# Substitutions in a minibinder for a Pseudomonas tail fiber assembly protein

The target is a tail fiber assembly protein from Pseudomonas: MKFYGNPEQPTAIYSYEADGSADWVIPKSYVLLDEAGYNAIRAIQAAENALTPEQLIAAALADRDNLLATAALRIAPLQDAVDLDEATPEDIANLKLWKQYRIALNRLEQQTAYPTTINWPVAPN

The starting binder is: SKKMKRKLKRIKKMKEKLIKEMKEKIEEIKKDKKMSEQNKKLVTLTLIKPYERRIKKAKEIILSL

Predicted complex (target, then binder):
């Protein structure tokens, strides 16, 4: 297959038989793509489907807030057990792990590749 | 209001970033040694169209504030 671009719809890619059997239907305004041109247009299509930096931040904060809500649900009974002197050693250890997780979630913006790449902390069991 | 001033500043900064990114990518296309000149023209058109749409939207929001 050989590939063409259309200046009137520049994000579209059109394919035709490489043996020339369909050449008579190819509009003269279409531009034959070399490998570099084809790869560049595909990369632009992929980036157009990607979120903007503002959208990446909004999505990250939404995901973080969901994880923070989960952490709050896990921390609350563990903290109650500590407060009432009913915590087991396992409860104390789990409480520490969940609090560390919550701290890491509130520090995502300090990561060097934020918001493009986010190393999400792993939730305790 | 202070809230509206911060929103306006944020949108203007986003617009400027979009313009800068578009110009940087155009320069990368111009310097590409593997791409034909005809393909460079087409790829430049392809690149600019989504940036122009987003820049236009940012300008419309700025004028509405």
């Amino acid at each position: 297959m050989k590939f063409y671009g259309n200046p009137e719809q520049p994000t579209a890619i059109y394919s035709y038989e490489a043996d020339g059997s369909a050449d008579w239907v190819i509009p003269k305004s279409y531009v034959l793509l070399d490998e570099a041109g084809y790869n560049a247009i595909r990369a632009i299509q992929a980036a157009e489907n990607a979120l903007t930096p503002e959208q990446l931040i909004a999505a990250a904060l939404a995901d973080r807030d969901n994880l923070l809500a989960t952490a709050a649900l896990r921390i609350a009974p563990l903290q109650d057990a500590v407060d009432l002197d009913e915590a087991t050693p396992e409860d104390i250890a789990n409480l520490k792990l969940w609090k560390q997780y919550r701290i890491a979630l509130n520090r995502l913006e300090q990561q060097t590749a934020y918001p493009t790449t986010i190393n999400w902390p792993v939730a305790p069991n | 209001s202070k809230k509206m001033k911060r929103k306006l500043k944020r949108i203007k900064k986003m617009k400027e970033k979009l313009i800068k990114e578009m110009k940087e990518k155009i320069e990368e296309i111009k310097k590409d040694k593997k791409m034909s000149e005809q393909n460079k023209k087409l790829v430049t058109l392809t690149l600019i169209k989504p940036y122009e749409r987003r820049i236009k939207k940012a300008k419309e929001i700025i004028l509405s504030l």

All structures and outcomes here are computed predictions, and none has been confirmed by experiment.

## V43E and R53Y

Q: In the binder's second helix, V43 rests on target G37, A40 and I41, and R53 forms a salt bridge with target E48. Would the V43E/R53Y variant be predicted to bind less well than the start?

A: Yes, far less well, so the start remains the working design. The variant cannot be placed reliably. Burying a charge on a nonpolar patch and removing a salt bridge could each be responsible.

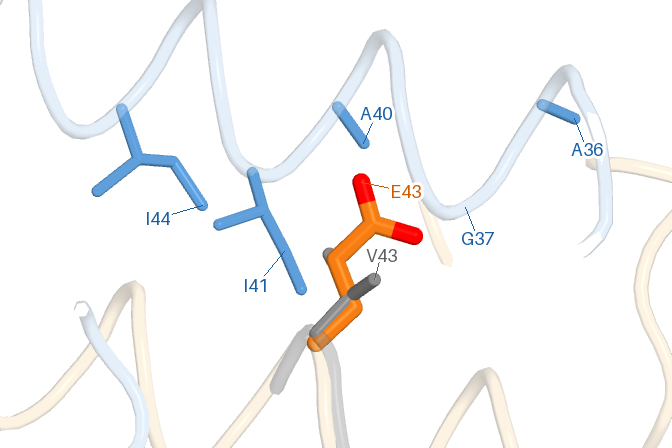
V43E laid onto the earlier pose near target A40 and I41, with the old side chain gray, the new one orange and target residues blue. The close-ups each come from a single predicted structure, whose polar contacts are dashed; the text follows the consensus of the predictions, so the two can differ.

## M35Q and K49R

Q: Binder loop residue M35 lies against target A36 and G37, while K49 in helix 2 grazes target E8 and P10. I'm curious: do M35Q and K49R leave the target bound more firmly?

A: No, much less firmly in the prediction, and the pose is uncertain. Polar glutamine may replace methionine's nonpolar contact poorly, though K49R may share the blame.

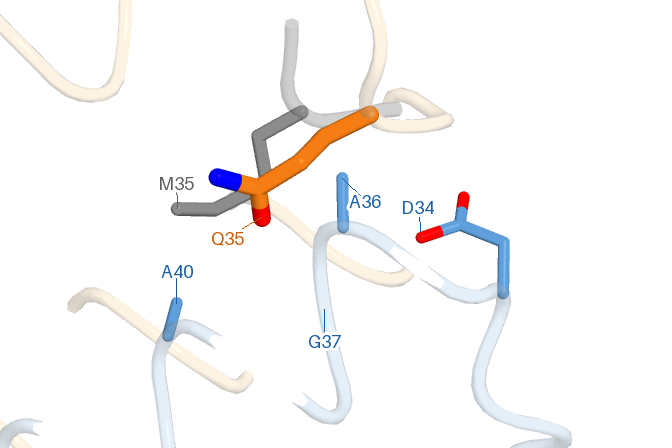
M35Q near target A36 and G37.

## M14H and P50K

Q: Binder M14 in helix 1 has no consistent partner, and P50 in helix 2 touches target E48. In which direction do M14H and P50K push binding?

A: Predicted binding stays about level, and neither is kept. H14 hydrogen-bonds to target E54, which binder R54, A58 and I61 now also reach, while K50 meets target I44. The added contacts bring no clear benefit.

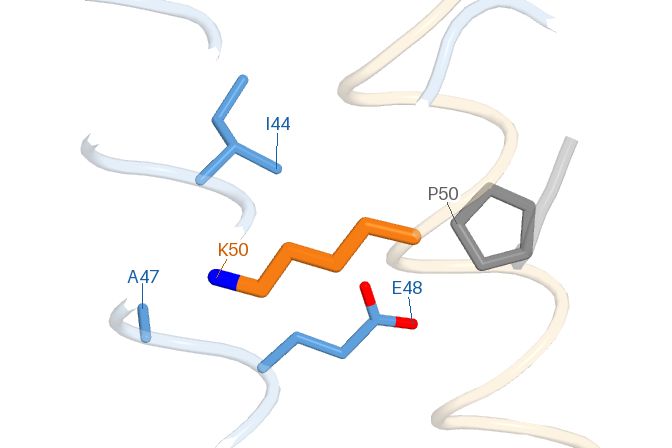
P50K near target I44, A47 and E48.

## Q38M and N39Y

Q: Early in binder helix 2, Q38 touches target V31, and N39 hydrogen-bonds to the backbone of target L32 and D34. Tell me whether the Q38M/N39Y variant gains or loses affinity.

A: It loses a great deal of predicted affinity, and no dependable pose emerges. Tyrosine probably cannot reproduce the small amide's backbone bonds, although its effect is not separated from Q38M.

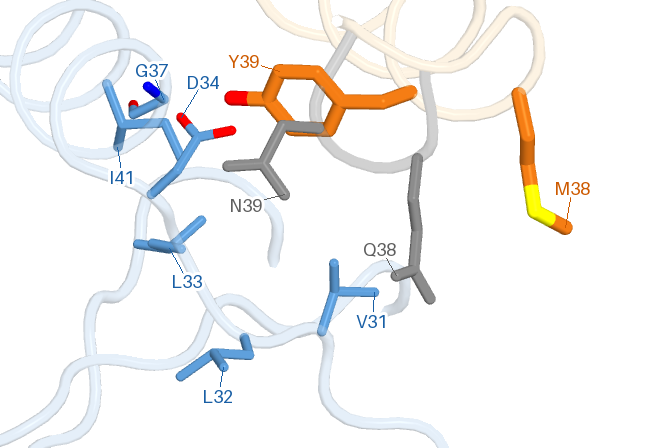
N39Y and Q38M laid onto the earlier pose near target V31, L32 and D34.

## M14F and L42V

Q: Binder M14 lacks a steady contact, whereas L42 in helix 2 nestles among target G5, P7, P10, V31 and I41. Is binding enhanced by M14F with L42V?

A: No, predicted binding is diminished. F14 finds no partner, and V42 retains only target V31. Valine seems too short to fill this largely nonpolar pocket.

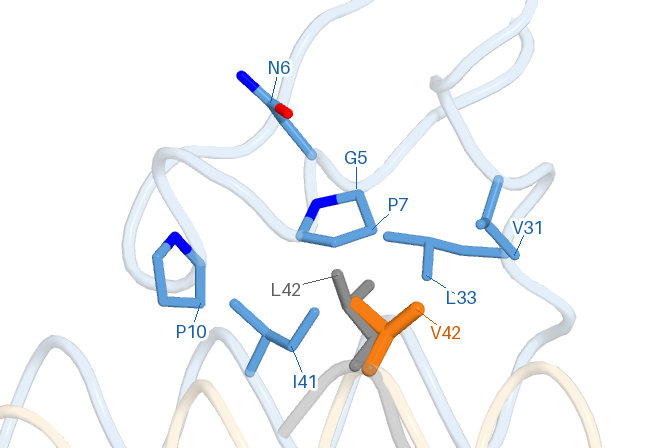
L42V among target P7, P10, V31 and I41.

## L47K and R53M

Q: In binder helix 2, L47 leans on target I44 and R53 pairs with target E48. Would the L47K/R53M variant bind less well than the working design?

A: Yes, it is predicted to bind far less well, with no trustworthy pose. Lysine brings charge to a hydrophobic contact, and methionine cannot form the salt bridge. Both variants replacing R53 fare badly, but each carries another plausible cause.

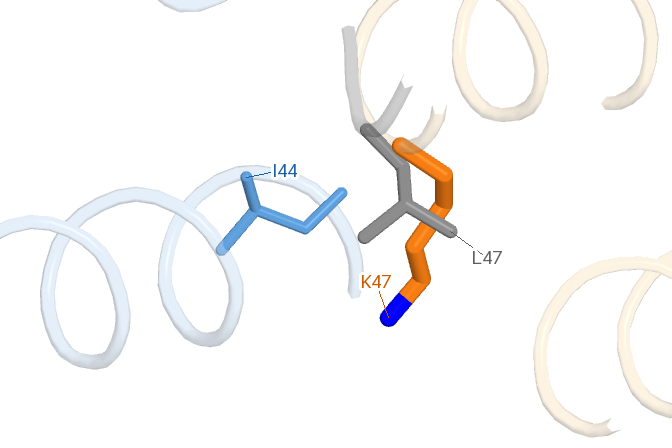
L47K beside target I44.

## L45W and T46M

Q: In binder helix 2, L45 covers target P7 and P10. T46 hydrogen-bonds to the backbone of target P10 and touches target T11, I41 and I44. I wonder whether L45W and T46M leave the target held more firmly.

A: No, the modelled hold is weaker. W45 keeps only target P7, M46 lacks the hydrogen bond, and binder L42 loses target I41. The larger side chains may crowd the helix out of position.

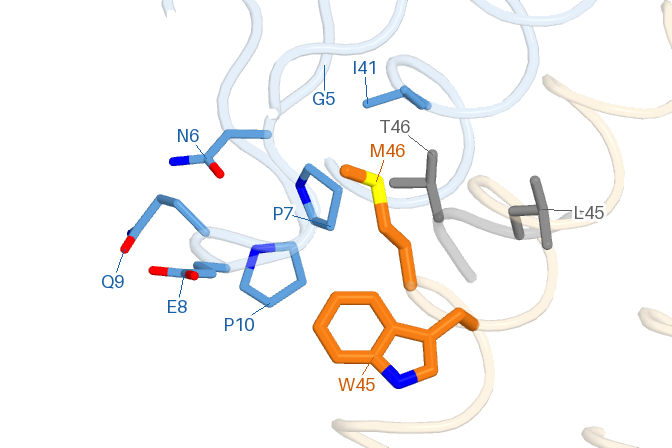
T46M and L45W near target P7, P10 and I41.

## K17E and K49R

Q: Binder K17 in helix 1 makes no lasting contact, and K49 skims target E8 and P10. In which direction do K17E and K49R push binding?

A: Downward, by prediction. E17 stays unengaged, while R49 settles against target P10. These contacts do not explain the decline.

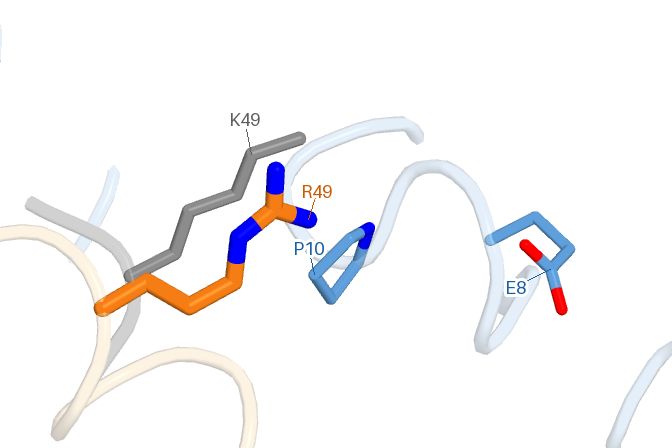
K49R near target E8 and P10.

## T46A and L65Q

Q: Binder T46 has its hydrogen bond to target P10, and L65 at the chain's end has no regular partner. Tell me whether the T46A/L65Q variant gains or loses affinity.

A: It gains predicted affinity and becomes the working design. A46 touches target P10 and T11 without the hydrogen bond, and Q65 brushes target A58. Binder P50 now reaches target T11, and binder A58 meets target E54. Alanine may let the helix seat better, but either substitution could contribute.

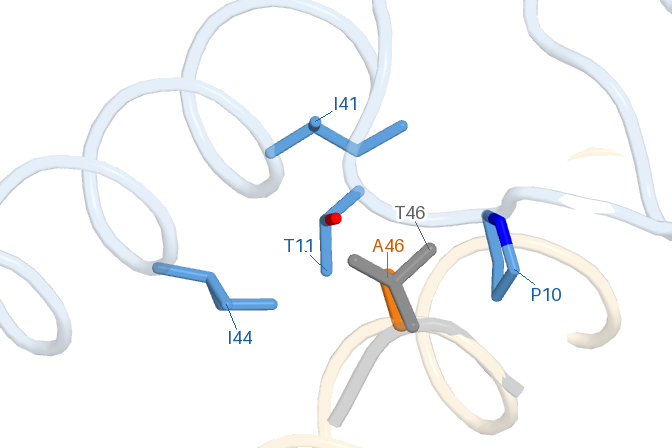
T46A among target P10, T11, I41 and I44.

## L45G and R54K

Q: Binder L45 lies across target P7 and P10, and R54, further along helix 2, contacts target T52. Is binding enhanced by L45G with R54K?

A: No, computed binding is diminished. G45 only grazes target P10, K54 hardly reaches target A47, and binder A58 loses target E54. Glycine removes nonpolar surface and tends to loosen helices, making it a likely cause.

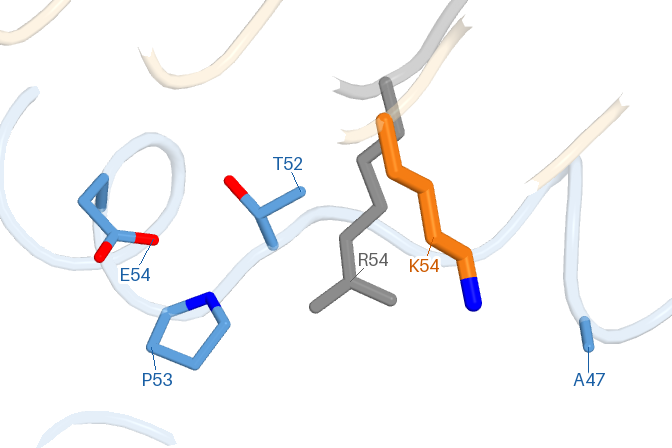
R54K near target A47 and T52.

## R54M and I61F

Q: Binder R54 touches target T52, and I61, late in helix 2, touches target Q55. Would the R54M/I61F variant bind less well?

A: Yes, it is expected to bind less well. M54 shifts to target P53 and F61 to target I57, while binder A58 parts from target E54. The bulky ring may displace this end of the helix.

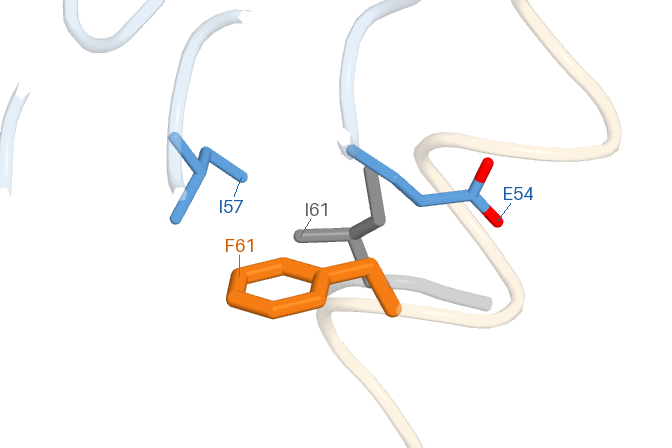
I61F near target E54 and I57, with the old binder laid onto the new pose.

## A46V and A58H

Q: In binder helix 2, A46 sits against target P10 and T11, and A58 against target E54. I'm curious whether A46V and A58H leave the target bound more firmly.

A: No, less firmly in the prediction. V46 trades target T11 for target I41 and I44, and H58 has no stable contact. Binder P50 and R54 lose target T11 and T52, respectively. Added bulk at either site may disturb the fit.

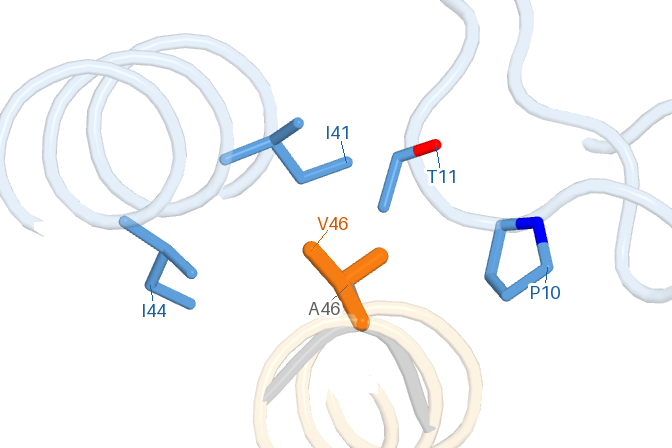
A46V among target P10, T11, I41 and I44.

## I29Y and P50A

Q: Binder I29 in helix 1 has no steady partner, while P50 touches target T11 and E48. In which direction do I29Y and P50A push binding?

A: Upward, by prediction, and both join the working design. Y29 reaches target A40, A50 keeps target E48, and binder R53 adds a hydrogen bond to target T11, although V43 and R54 lose contacts. Tyrosine's reach may help, as may removing a proline from mid-helix.

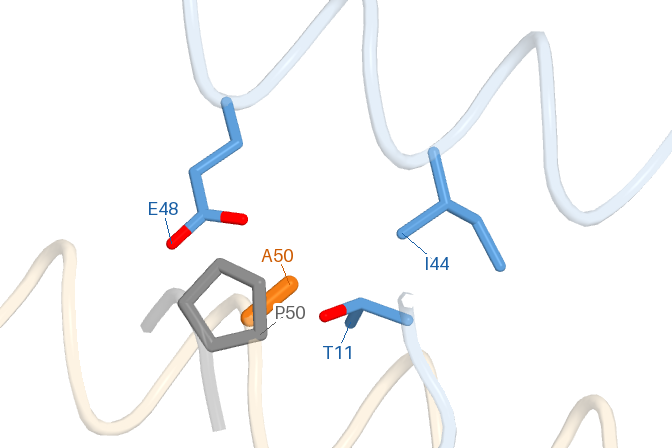
P50A near target T11, I44 and E48.

## R6Q and R54M

Q: Neither binder R6, in helix 1, nor R54 now contacts the target consistently. Tell me whether the R6Q/R54M variant gains or loses affinity.

A: It gains predicted affinity and becomes the working design. M54 lies against target E48, and Q6 lightly touches target E109. Methionine may suit the nonpolar stem of that E48. The earlier loss with R54M could therefore reflect I61F or the different background, though R6Q may also matter here.

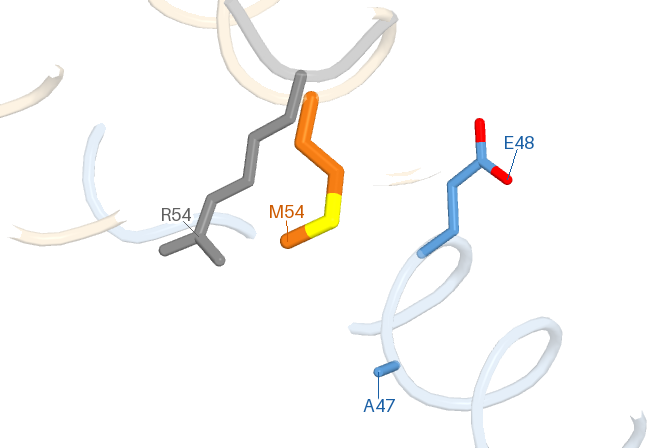
R54M near target A47 and E48.

## A58G and Q65L

Q: Binder A58 rests on target E54, while Q65 skims target E54, A58 and L61. Is binding enhanced by A58G with Q65L?

A: No, modelled binding is diminished. G58 loses its contact, although L65 meets target I57 and A58, and binder R10 gains a salt bridge with target E54. Losing alanine's methyl group and helix support may outweigh these gains, or leucine itself may be unfavorable.

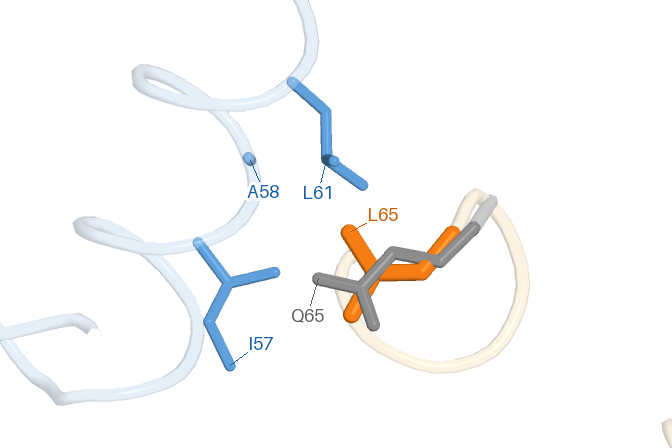
Q65L near target I57, A58 and L61, with the old binder laid onto the new pose.

## Y29I and A46V

Q: Binder Y29 touches target A40, and A46 touches target P10 and T11. Would the Y29I/A46V variant bind less well?

A: Yes, predicted binding falls. I29 loses the contact, V46 again turns to target I41 and I44, and binder L42 exchanges target P10 for V31. This fits a preference for alanine at position 46, though removing tyrosine could also explain it.

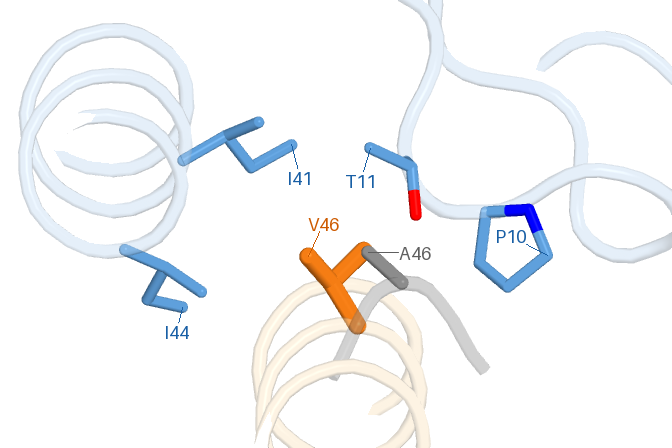
A46V beside target P10, T11, I41 and I44.

## K57R and Q65L

Q: Binder K57 in helix 2 just reaches target Q55, and Q65 brushes target E54, A58 and L61. I'd welcome your insight: do K57R and Q65L leave the target bound more firmly?

A: No, less firmly as computed. R57 hydrogen-bonds to the backbone of target E48, and L65 again meets target I57 and A58. The contacts do not explain the loss, but Q65L has now accompanied two declines.

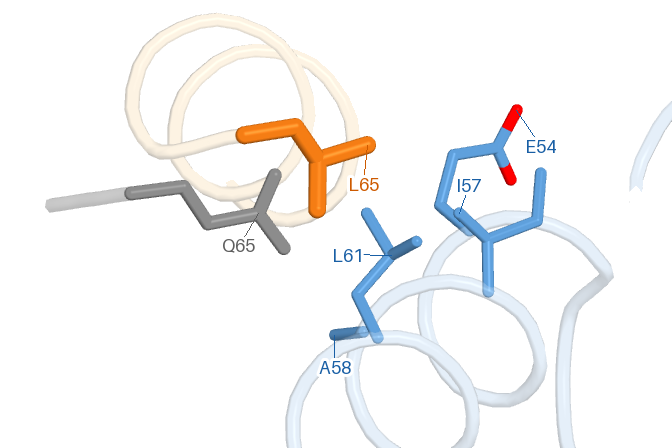
Q65L near target E54, I57, A58 and L61.

## What this target wants from a binder

The best design carries R6Q, I29Y, T46A, P50A, R54M and L65Q. It has a confidently modelled interface and is predicted to bind far better than the start.

Its sequence is: SKKMKQKLKRIKKMKEKLIKEMKEKIEEYKKDKKMSEQNKKLVTLALIKAYERMIKKAKEIILSQ

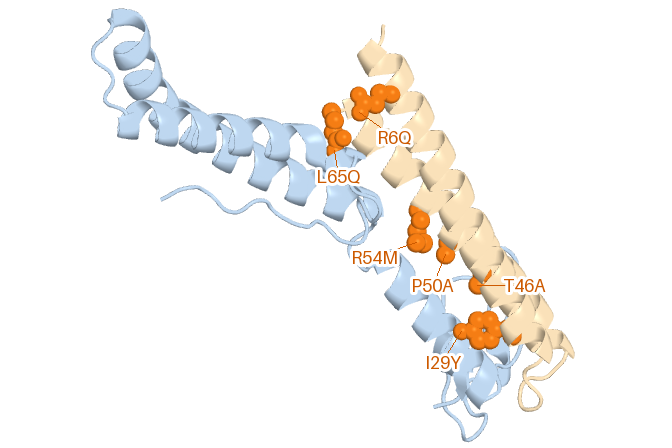
The final complex, with the target pale blue, the binder pale orange and side chains that differ from the start as orange spheres.

The predictions favor an interface carried by binder helix 2 and the loop before it. Small polar side chains at S36 and N39 hydrogen-bond to target D34, with N39 also bonding to the backbone of target L32. Nonpolar binder M35, L42, V43, L45 and L47 cover target P7, P10 and the helix face from A36 to I44. Binder R53 supplies a positive charge for target E48.

They also favor alanine at binder positions 46, 50 and 58, tyrosine at 29, glutamine at 6 and 65, and, in this background, methionine at 54. Because substitutions come in pairs, each individual preference is an inference.

The predictions disfavor charge at binder positions 43 and 47, replacing M35, N39 or R53, shortening L42, bulk at 46, and either glycine or a large ring at 45 or 58. Extra contacts alone are a poor guide, since several variants add a hydrogen bond or salt bridge without improving predicted binding.